# Nanobody design against a Spirosoma response regulator receiver protein

The target was a response regulator receiver protein from Spirosoma, and the sequence used may represent one domain of it. The site combined two helical stretches with a neighboring strand and loops, presenting both hydrophobic and charged side chains.

Target sequence: METTRSLSIFILDDNPFCGTITEQHIRNLDYTDVDLFTDEETCLNQLGRRPDIIFLDYPSKSPDGLDIIRKIGRINPDIYIVVFTDQENREATVHSRKYGAFDYVVRGHDDLNKIHTVLKKIEEVMTLLELRPPGSTTLHRS

Starting nanobody (VHH) sequence: DVQLQESGGGLVQAGGSLRLSCAASGSTLPFYTMGWWRQAPGKEREFVARIRSSGSTNLADSVKGRFTISIDSAENTLALQMNRLKPEDTAVYYCFAVDGNPYWGQGTQVTVSS

Co-folded model of the target and the binder:
């Protein structure tokens, strides 16, 4: 019997090696609905599947580096976007938040723990706000 | 320590308008999202509206076209403009905010008389 909430997770990463590692980390945390995309257009065309979360590590075509975040938000503002970055600083966090990202993860040797932490934050927020994916009403029937 | 303070509640006749405000203090980061829930006597909590830091908004079907949500990002002040109020809108309205962690206000009463 499945005991965990079923969340749909997309990964958009132009580096297939890093993307595959991220996917494996997420699957190791018992998420089963995980899809990796290495191409922006392909990922955006699949947003009709209504993923709950997108992990984003993809080069931007805009000067501010955030064009993909804006595109995702215009299509579905309910998606939790987590951005991978190579530098930890408050300015990057503020910049990402201005365009709708939930949080960021600084790439490093502890990526599994950081991914785990941000997923826990998202699940806490979803639970507290009672925001559920379409199947969440079947999660716990009396 | 994040603290949320609602204001602007009160008594209004059906068809009237109210504007709720939520002032936030104590956050070291901009909020990812802010919004409103409500709870009427004897009923479960009901989502009303939220706004993301990007400006994107989402409103419950029961309030679409009547309520408007906005945020003053310079002051971290959230507003809910409620027009064409109905007795069914009577509830305690709670502000919420998320900066990676979720926070709730203590609520403000809105009463719509017929």
């Amino acid at each position: 019997m499945e005991t965990t909430r079923s969340l749909s997770i997309f990964i958009l990463d132009d580096n297939p090696f890093c993307g595959t590692i991220t996917e494996q980390h997420i699957r190791n945390l018992d998420y089963t609905d995980v899809d990796l995309f290495t191409d922006e257009e392909t990922c955006l065309n699949q947003l009709g599947r209504r993923p709950d979360i997108i992990f984003l590590d993809y080069p931007s075509k805009s000067p501010d580096g955030l064009d993909i975040i804006r595109k995702i938000g215009r299509i579905n503002p309910d998606i939790y976007i987590v951005v991978f970055t190579d530098q930890e600083n408050r300015e990057a966090t503020v910049h990402s938040r201005k365009y709708g990202a939930f949080d960021y993860v600084v790439r490093g040797h502890d990526d599994l723990n950081k991914i785990h932490t941000v997923l826990k934050k998202i699940e806490e927020v979803m639970t507290l706000l009672e925001l559920r994916p379409p199947g969440s009403t079947t999660l716990h029937r009396s | 320590d994040v603290q949320l303070q609602e204001s602007g509640g009160g008594l209004v006749q059906a068809g009237g308008s109210l504007r709720l405000s939520c002032a936030a203090s104590g956050s070291t980061l901009p909020f990812y999202t802010m919004g409103w829930w409500r709870q009427a006597p004897g009923k479960e909590r009901e989502f009303v509206a939220r706004i993301r830091s990007s400006g994107s908004t989402n409103l419950a079907d029961s309030v679409k076209g009547r309520f408007t949500i906005s945020i003053d990002s310079a002051e971290n002040t959230l507003a809910l403009q409620m027009n064409r109020l109905k007795p069914e809108d009577t509830a305690v309205y709670y502000c919420f905010a998320v900066d990676g962690n979720p926070y709730w206000g203590q609520g403000t009463q809105v009463t719509v008389s017929s």

All structures and binding outcomes here were computed, not measured. Residues are numbered sequentially along each chain, without an antibody numbering scheme. Substitutions always refer to the binder, and each variant was made from the best design so far, called the parent.

In the starting model, CDR1 lay against target Tyr80, Phe102 and the helix spanning Arg90 to Arg97. CDR2 met target Pro77 and Asp78, while CDR3 and the framework covered target Val125, Leu128 and Leu129.

## 1. Y32F, T33V and F96I

Together, Y32F, T33V and F96I seemed to help predicted binding greatly. Removing the hydroxyl at CDR1 position 32 left the ring against target Tyr80, Arg97, Ala101 and Phe102. Binder Val33 reached target Leu129, whereas threonine had made no lasting contact, and Ile96 in CDR3 kept phenylalanine's contact with that leucine. Framework Phe47 also joined it.

A more hydrophobic fit probably contributed, though this variant alone could not apportion the credit. It became the parent.

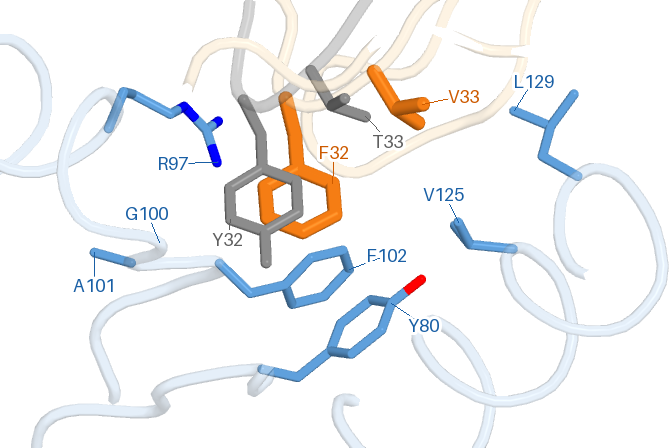
Y32F and T33V are shown near target Tyr80, Phe102 and Leu129, with old side chains in gray, new ones in orange and target residues in blue. Here and below, any dashes link polar atoms that lie close in one sampled model; a bond that most other predictions lack is treated as absent in the text.

## 2. S56Y

In the modelled complex, the S56Y variant bound less favorably than the parent. Ser56 in CDR2 had formed a hydrogen bond with target Asp78, while tyrosine rested on target Pro77 instead. Binder Phe47 also came away from target Leu129 and Leu131. Tyrosine's hydroxyl sits much farther from the backbone, so it probably could not stand in for serine's. The parent was kept.

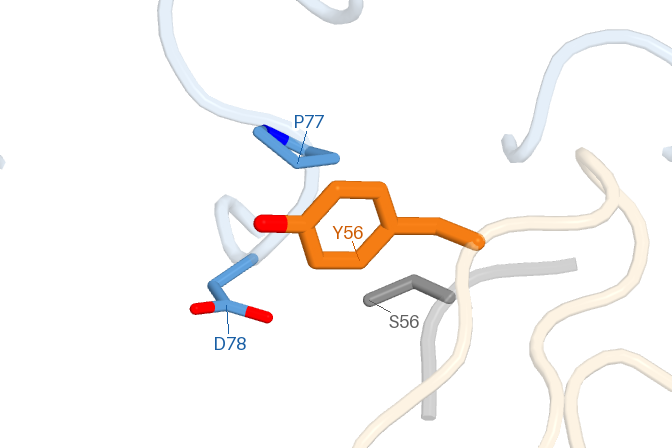
S56Y is shown beside target Pro77 and Asp78.

## 3. P30G and F32Y

The predicted outcome of P30G with F32Y was a large loss in target engagement. In CDR1, Gly30 retained the backbone hydrogen bond to target Arg97 but lost proline's packing against that residue and target Val94. Binder Tyr32 stayed in the same patch without touching target Arg97.

Glycine removes nonpolar surface and loosens a loop, while tyrosine adds a polar group. Either could have been costly, and neither was carried forward.

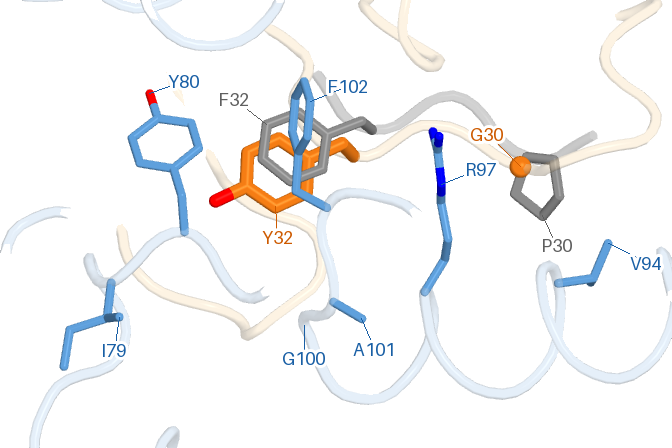
P30G and F32Y are shown with target Tyr80, Val94, Arg97 and Phe102.

## 4. N58F

For N58F, predicted binding improved relative to the parent. Asn58 in CDR2 had only grazed target Glu130 and Leu131, whereas phenylalanine settled against both. The larger ring plausibly covered the leucine and the nonpolar stem of the glutamate better than a short amide could. This variant became the parent.

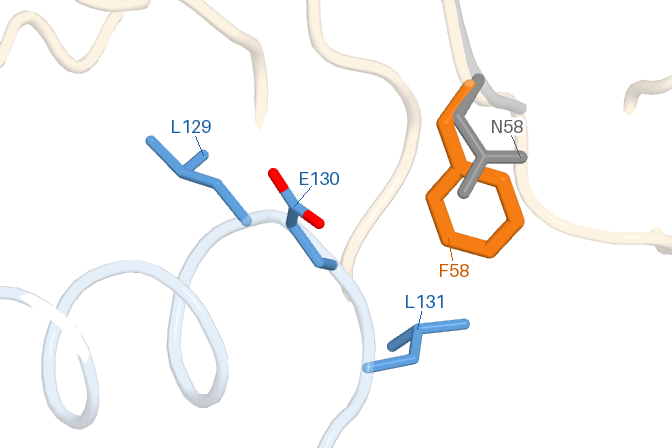
N58F is shown alongside target Leu129, Glu130 and Leu131.

## 5. P102V

The P102V variant underperformed the parent in computed binding. Pro102 in CDR3 had leaned on target Glu124, while valine only brushed target Val125 and Leu128. CDR1 also lost contacts with target Arg90 and Val94 and a backbone hydrogen bond to target Arg97. Proline's rigidity may therefore have helped seat the binder beyond its own loop. The substitution was dropped.

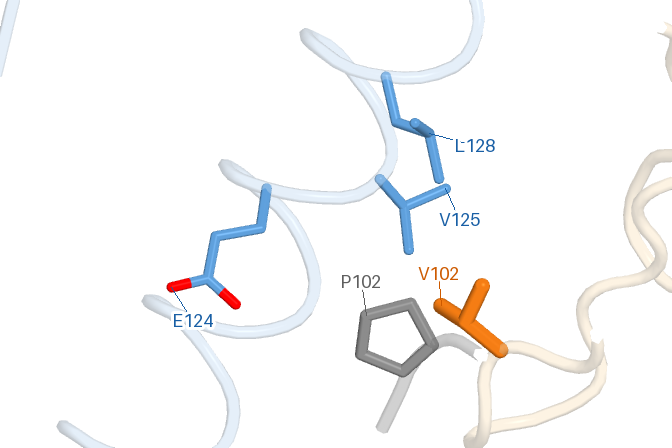
P102V is shown next to target Glu124, Val125 and Leu128.

## 6. S56M

S56M appeared to hurt predicted binding severely. Methionine preserved serine's contact with target Pro77 but lost the hydrogen bond to target Asp78. Elsewhere, binder Trp37 lost its hydrogen bond to the backbone of target Leu128, and binder Arg50 its salt bridge with target Glu130. Taken with S56Y, this suggested that the position suited a small hydrogen-bond donor. Serine stayed.

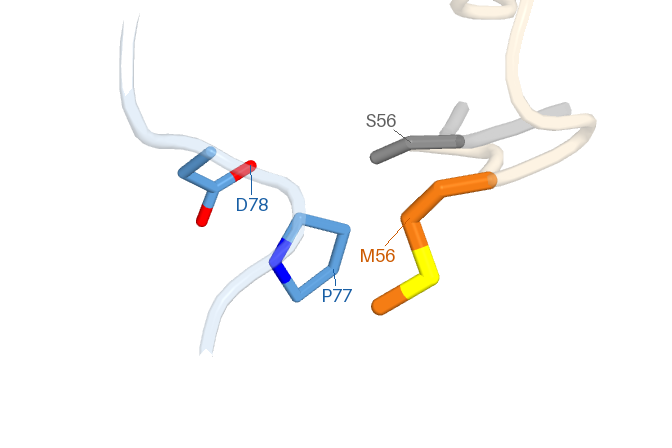
S56M is shown with target Pro77 and Asp78.

## 7. F32M and S54D

The variant carrying F32M and S54D was predicted to bind far less favorably than the parent. Binder Phe32 had sat among target Tyr80, Arg97, Ala101 and Phe102, and Ser54 in CDR2 had lightly touched target Pro77 and Lys98.

The variant could not be placed reliably on the target, so its contacts offered no explanation. Loss of the aromatic ring and a new negative charge near target Asp78 were both possible causes. The parent was retained.

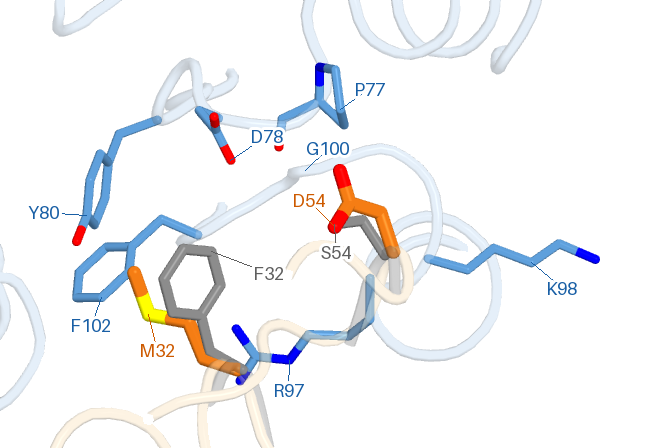
F32M and S54D are shown near target Pro77, Tyr80, Lys98 and Phe102, with the variant laid onto the parent's pose.

## 8. F32Y

For F32Y alone, the computed result was a large loss in engagement. Tyrosine met target Tyr80, Arg97, Ala101 and Phe102 just as phenylalanine had, so the contacts did not account for the drop.

The only chemical difference was a hydroxyl, which may have been buried without a good hydrogen-bond partner or may have crowded the patch. The result suggested that Y32F had contributed to the first variant's gain. Phenylalanine was kept.

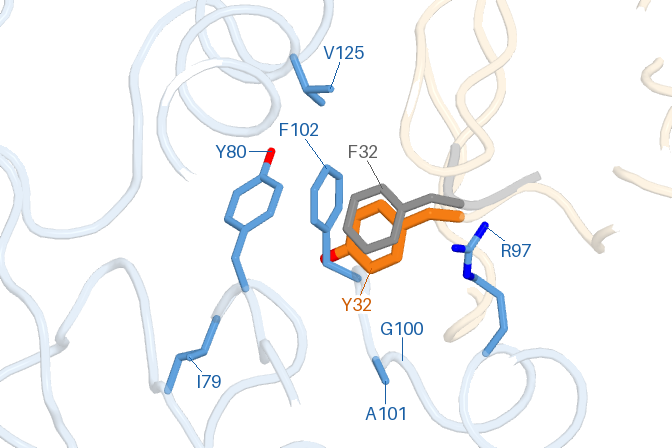
F32Y is shown among target Tyr80, Arg97, Ala101 and Phe102.

## 9. R52Y

With R52Y, predicted binding weakened sharply relative to the parent. Arg52 in CDR2 had donated hydrogen bonds to the backbone of target Pro77 and Asp78 and formed a salt bridge with target Glu130. Tyrosine replaced these with a glancing contact at target Leu131. A rigid, neutral ring apparently could not link the two target loops as the long, positively charged arginine did. The parent was unchanged.

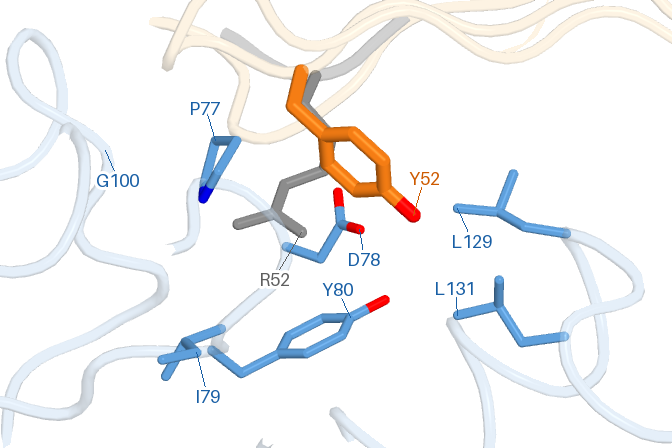
R52Y is shown near target Pro77, Asp78 and Leu131.

## 10. L29G and G100W

The L29G and G100W variant fell far short of the parent in modelled binding. In CDR1, glycine gave up leucine's contact with target Arg90. In CDR3, position 100 went from skimming target Phe102 and Lys121 to lying against target Asp103, Thr117, Val118 and Lys121, with a backbone hydrogen bond to that lysine.

Meanwhile, binder Phe32 lost target Arg97 and binder Phe58 lost target Glu130. The tryptophan's new surface may have come at the expense of the existing fit, or the missing leucine may have dominated. Both substitutions were discarded.

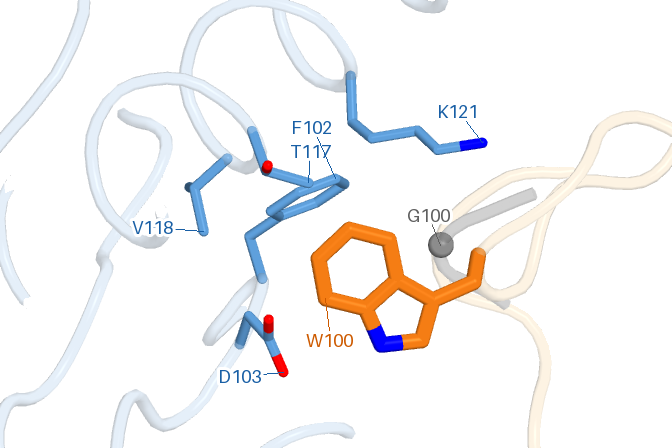
G100W is shown with target Asp103, Thr117, Val118 and Lys121.

## 11. R52N and D99Y

R52N with D99Y seemed to damage predicted binding heavily. Binder Asn52 hardly reached target Pro77 and Asp78, and it lacked arginine's salt bridge to target Glu130. In CDR3, Tyr99 made only marginal contact with target Arg97, where aspartate had formed a backbone hydrogen bond.

The binder shifted, gaining CDR3 contacts with target Phe102 and Lys121 as CDR1 withdrew from target Arg90 and Val94. The result was consistent with a need for arginine at binder position 52, though D99Y could have shared the blame. The parent remained.

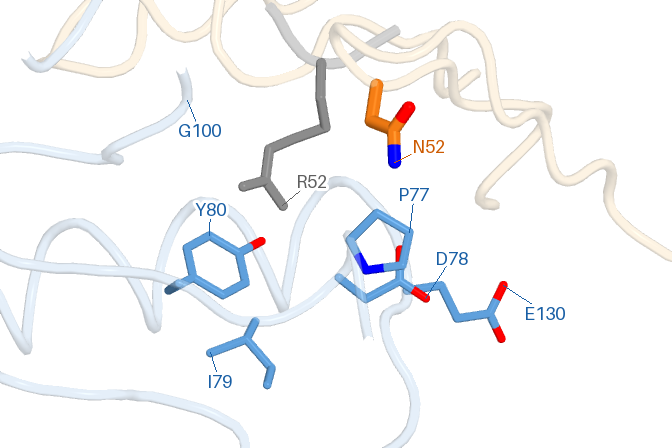
R52N is shown beside target Pro77, Asp78 and Glu130.

## 12. F32Y, F58R and I96F

When modelled with the target, the variant combining F32Y, F58R and I96F bound much less favorably than the parent. Binder Tyr32 traded target Arg97 for target Gly100. Binder Arg58 scarcely met target Leu131, where phenylalanine had covered it and target Glu130. Binder Phe96 kept target Leu129 and added target Leu128, but binder Val33 lost its hold on target Leu129.

F32Y had already caused a large predicted loss alone, so the effects of the other two substitutions stayed uncertain. None was adopted.

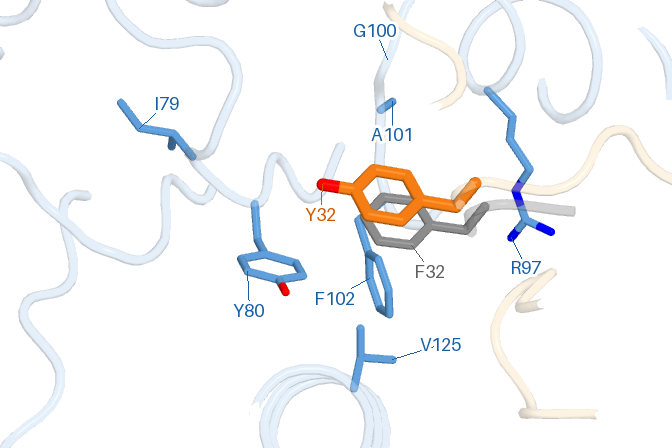
F32Y is shown with target Tyr80, Gly100, Ala101 and Phe102.

## 13. R50S and L59I

The predicted effect of R50S with L59I on engagement was an improvement. In CDR2, Ser50 gave up arginine's salt bridge with target Glu130, stayed against target Leu129 and gained a hydrogen bond to that leucine's backbone. Binder Ile59 just reached target Leu131, whereas leucine had had no consistent partner. CDR1 added contacts with target Thr93 and Gly100.

The salt bridge may have been dispensable because binder Arg52 also paired with target Glu130. Neither substitution was tested alone, and both passed into the new parent.

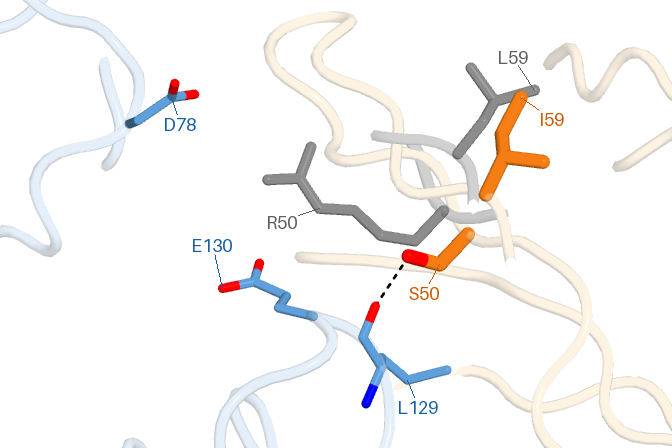
R50S and L59I are shown near target Asp78, Leu129 and Glu130.

## 14. F32Y, R52I and S53Y

With F32Y, R52I and S53Y, predicted binding was greatly weakened relative to the parent. Beforehand, binder Phe32 had occupied the patch around target Tyr80 and Phe102, binder Arg52 had linked target Pro77 and Glu130, and Ser53 in CDR2 had hydrogen-bonded to the backbone of target Arg97.

No dependable arrangement of the new complex emerged. Earlier variants made the changes at positions 32 and 52 likely contributors, while the effect of S53Y remained unknown. The parent was kept.

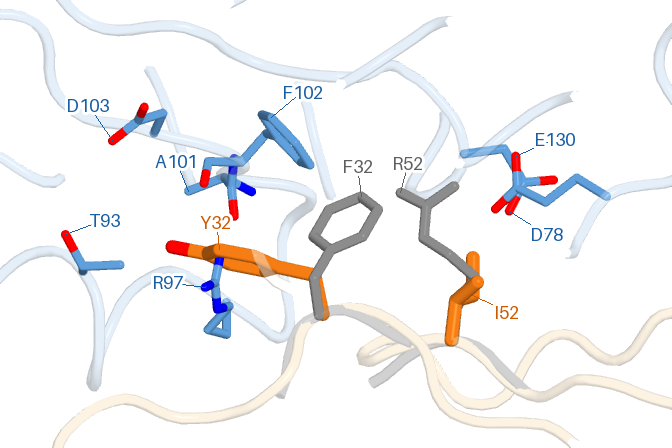
F32Y and R52I are shown near target Asp78, Arg97, Phe102 and Glu130, with the variant superimposed on the parent's pose.

## 15. F58N

The F58N variant trailed the parent by a wide margin in computed binding. Asparagine still met target Glu130 but lost phenylalanine's contact with target Leu131. Binder Phe32 and Asp99 also lost their interactions with target Arg97. This reversal agreed with variant 4, supporting the inference that a hydrophobic ring suited this target loop. Phenylalanine was retained.

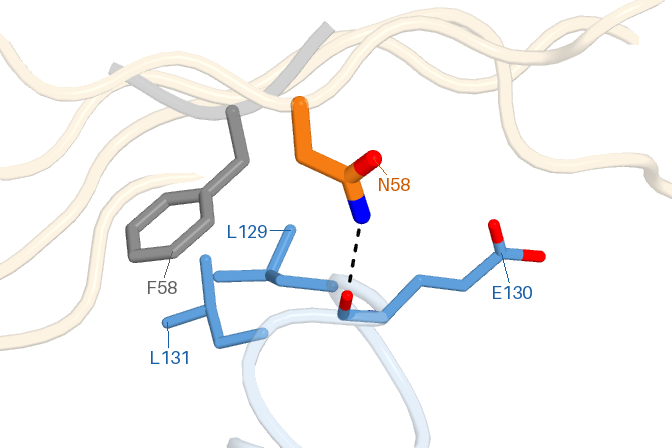
F58N is shown alongside target Leu129, Glu130 and Leu131.

## Final design and what the predictions favored

Variant 13 was the best design overall, carrying Y32F, T33V, R50S, N58F, L59I and F96I. It was predicted to bind far better than the starting nanobody, and its interface was modelled with confidence.

Final sequence: DVQLQESGGGLVQAGGSLRLSCAASGSTLPFFVMGWWRQAPGKEREFVASIRSSGSTFIADSVKGRFTISIDSAENTLALQMNRLKPEDTAVYYCIAVDGNPYWGQGTQVTVSS

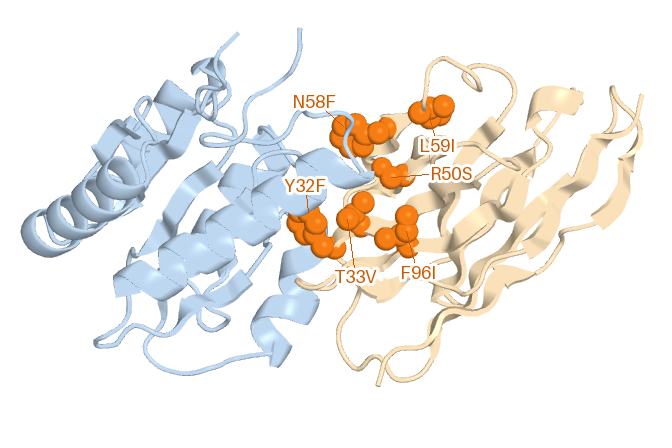
The whole final complex is shown with the target in pale blue, the binder in pale orange and side chains that differ from the start as orange spheres.

The predictions most clearly favored phenylalanine at binder position 32, against target Tyr80, Arg97 and Gly100 to Phe102, and at binder position 58, over target Glu130 and Leu131. Around target Leu129, they favored a hydrophobic group of binder Val33, Phe47 and Ile96, with binder Ser50 bonding to the backbone, although the substitutions there were only assessed in combination.

On the polar side, the models preferred arginine at binder position 52, spanning target Pro77 and Glu130, and a small serine at binder position 56 for target Asp78. Proline was favored at binder position 102 and, less certainly, at 30, each against a target helix.

The predictions argued against adding a hydroxyl at binder position 32, enlarging 56, putting a neutral residue at 52, returning 58 to asparagine or replacing the proline at 102 with valine. Extra bulk tended to fare poorly wherever it came with the loss of existing hydrogen bonds or packing.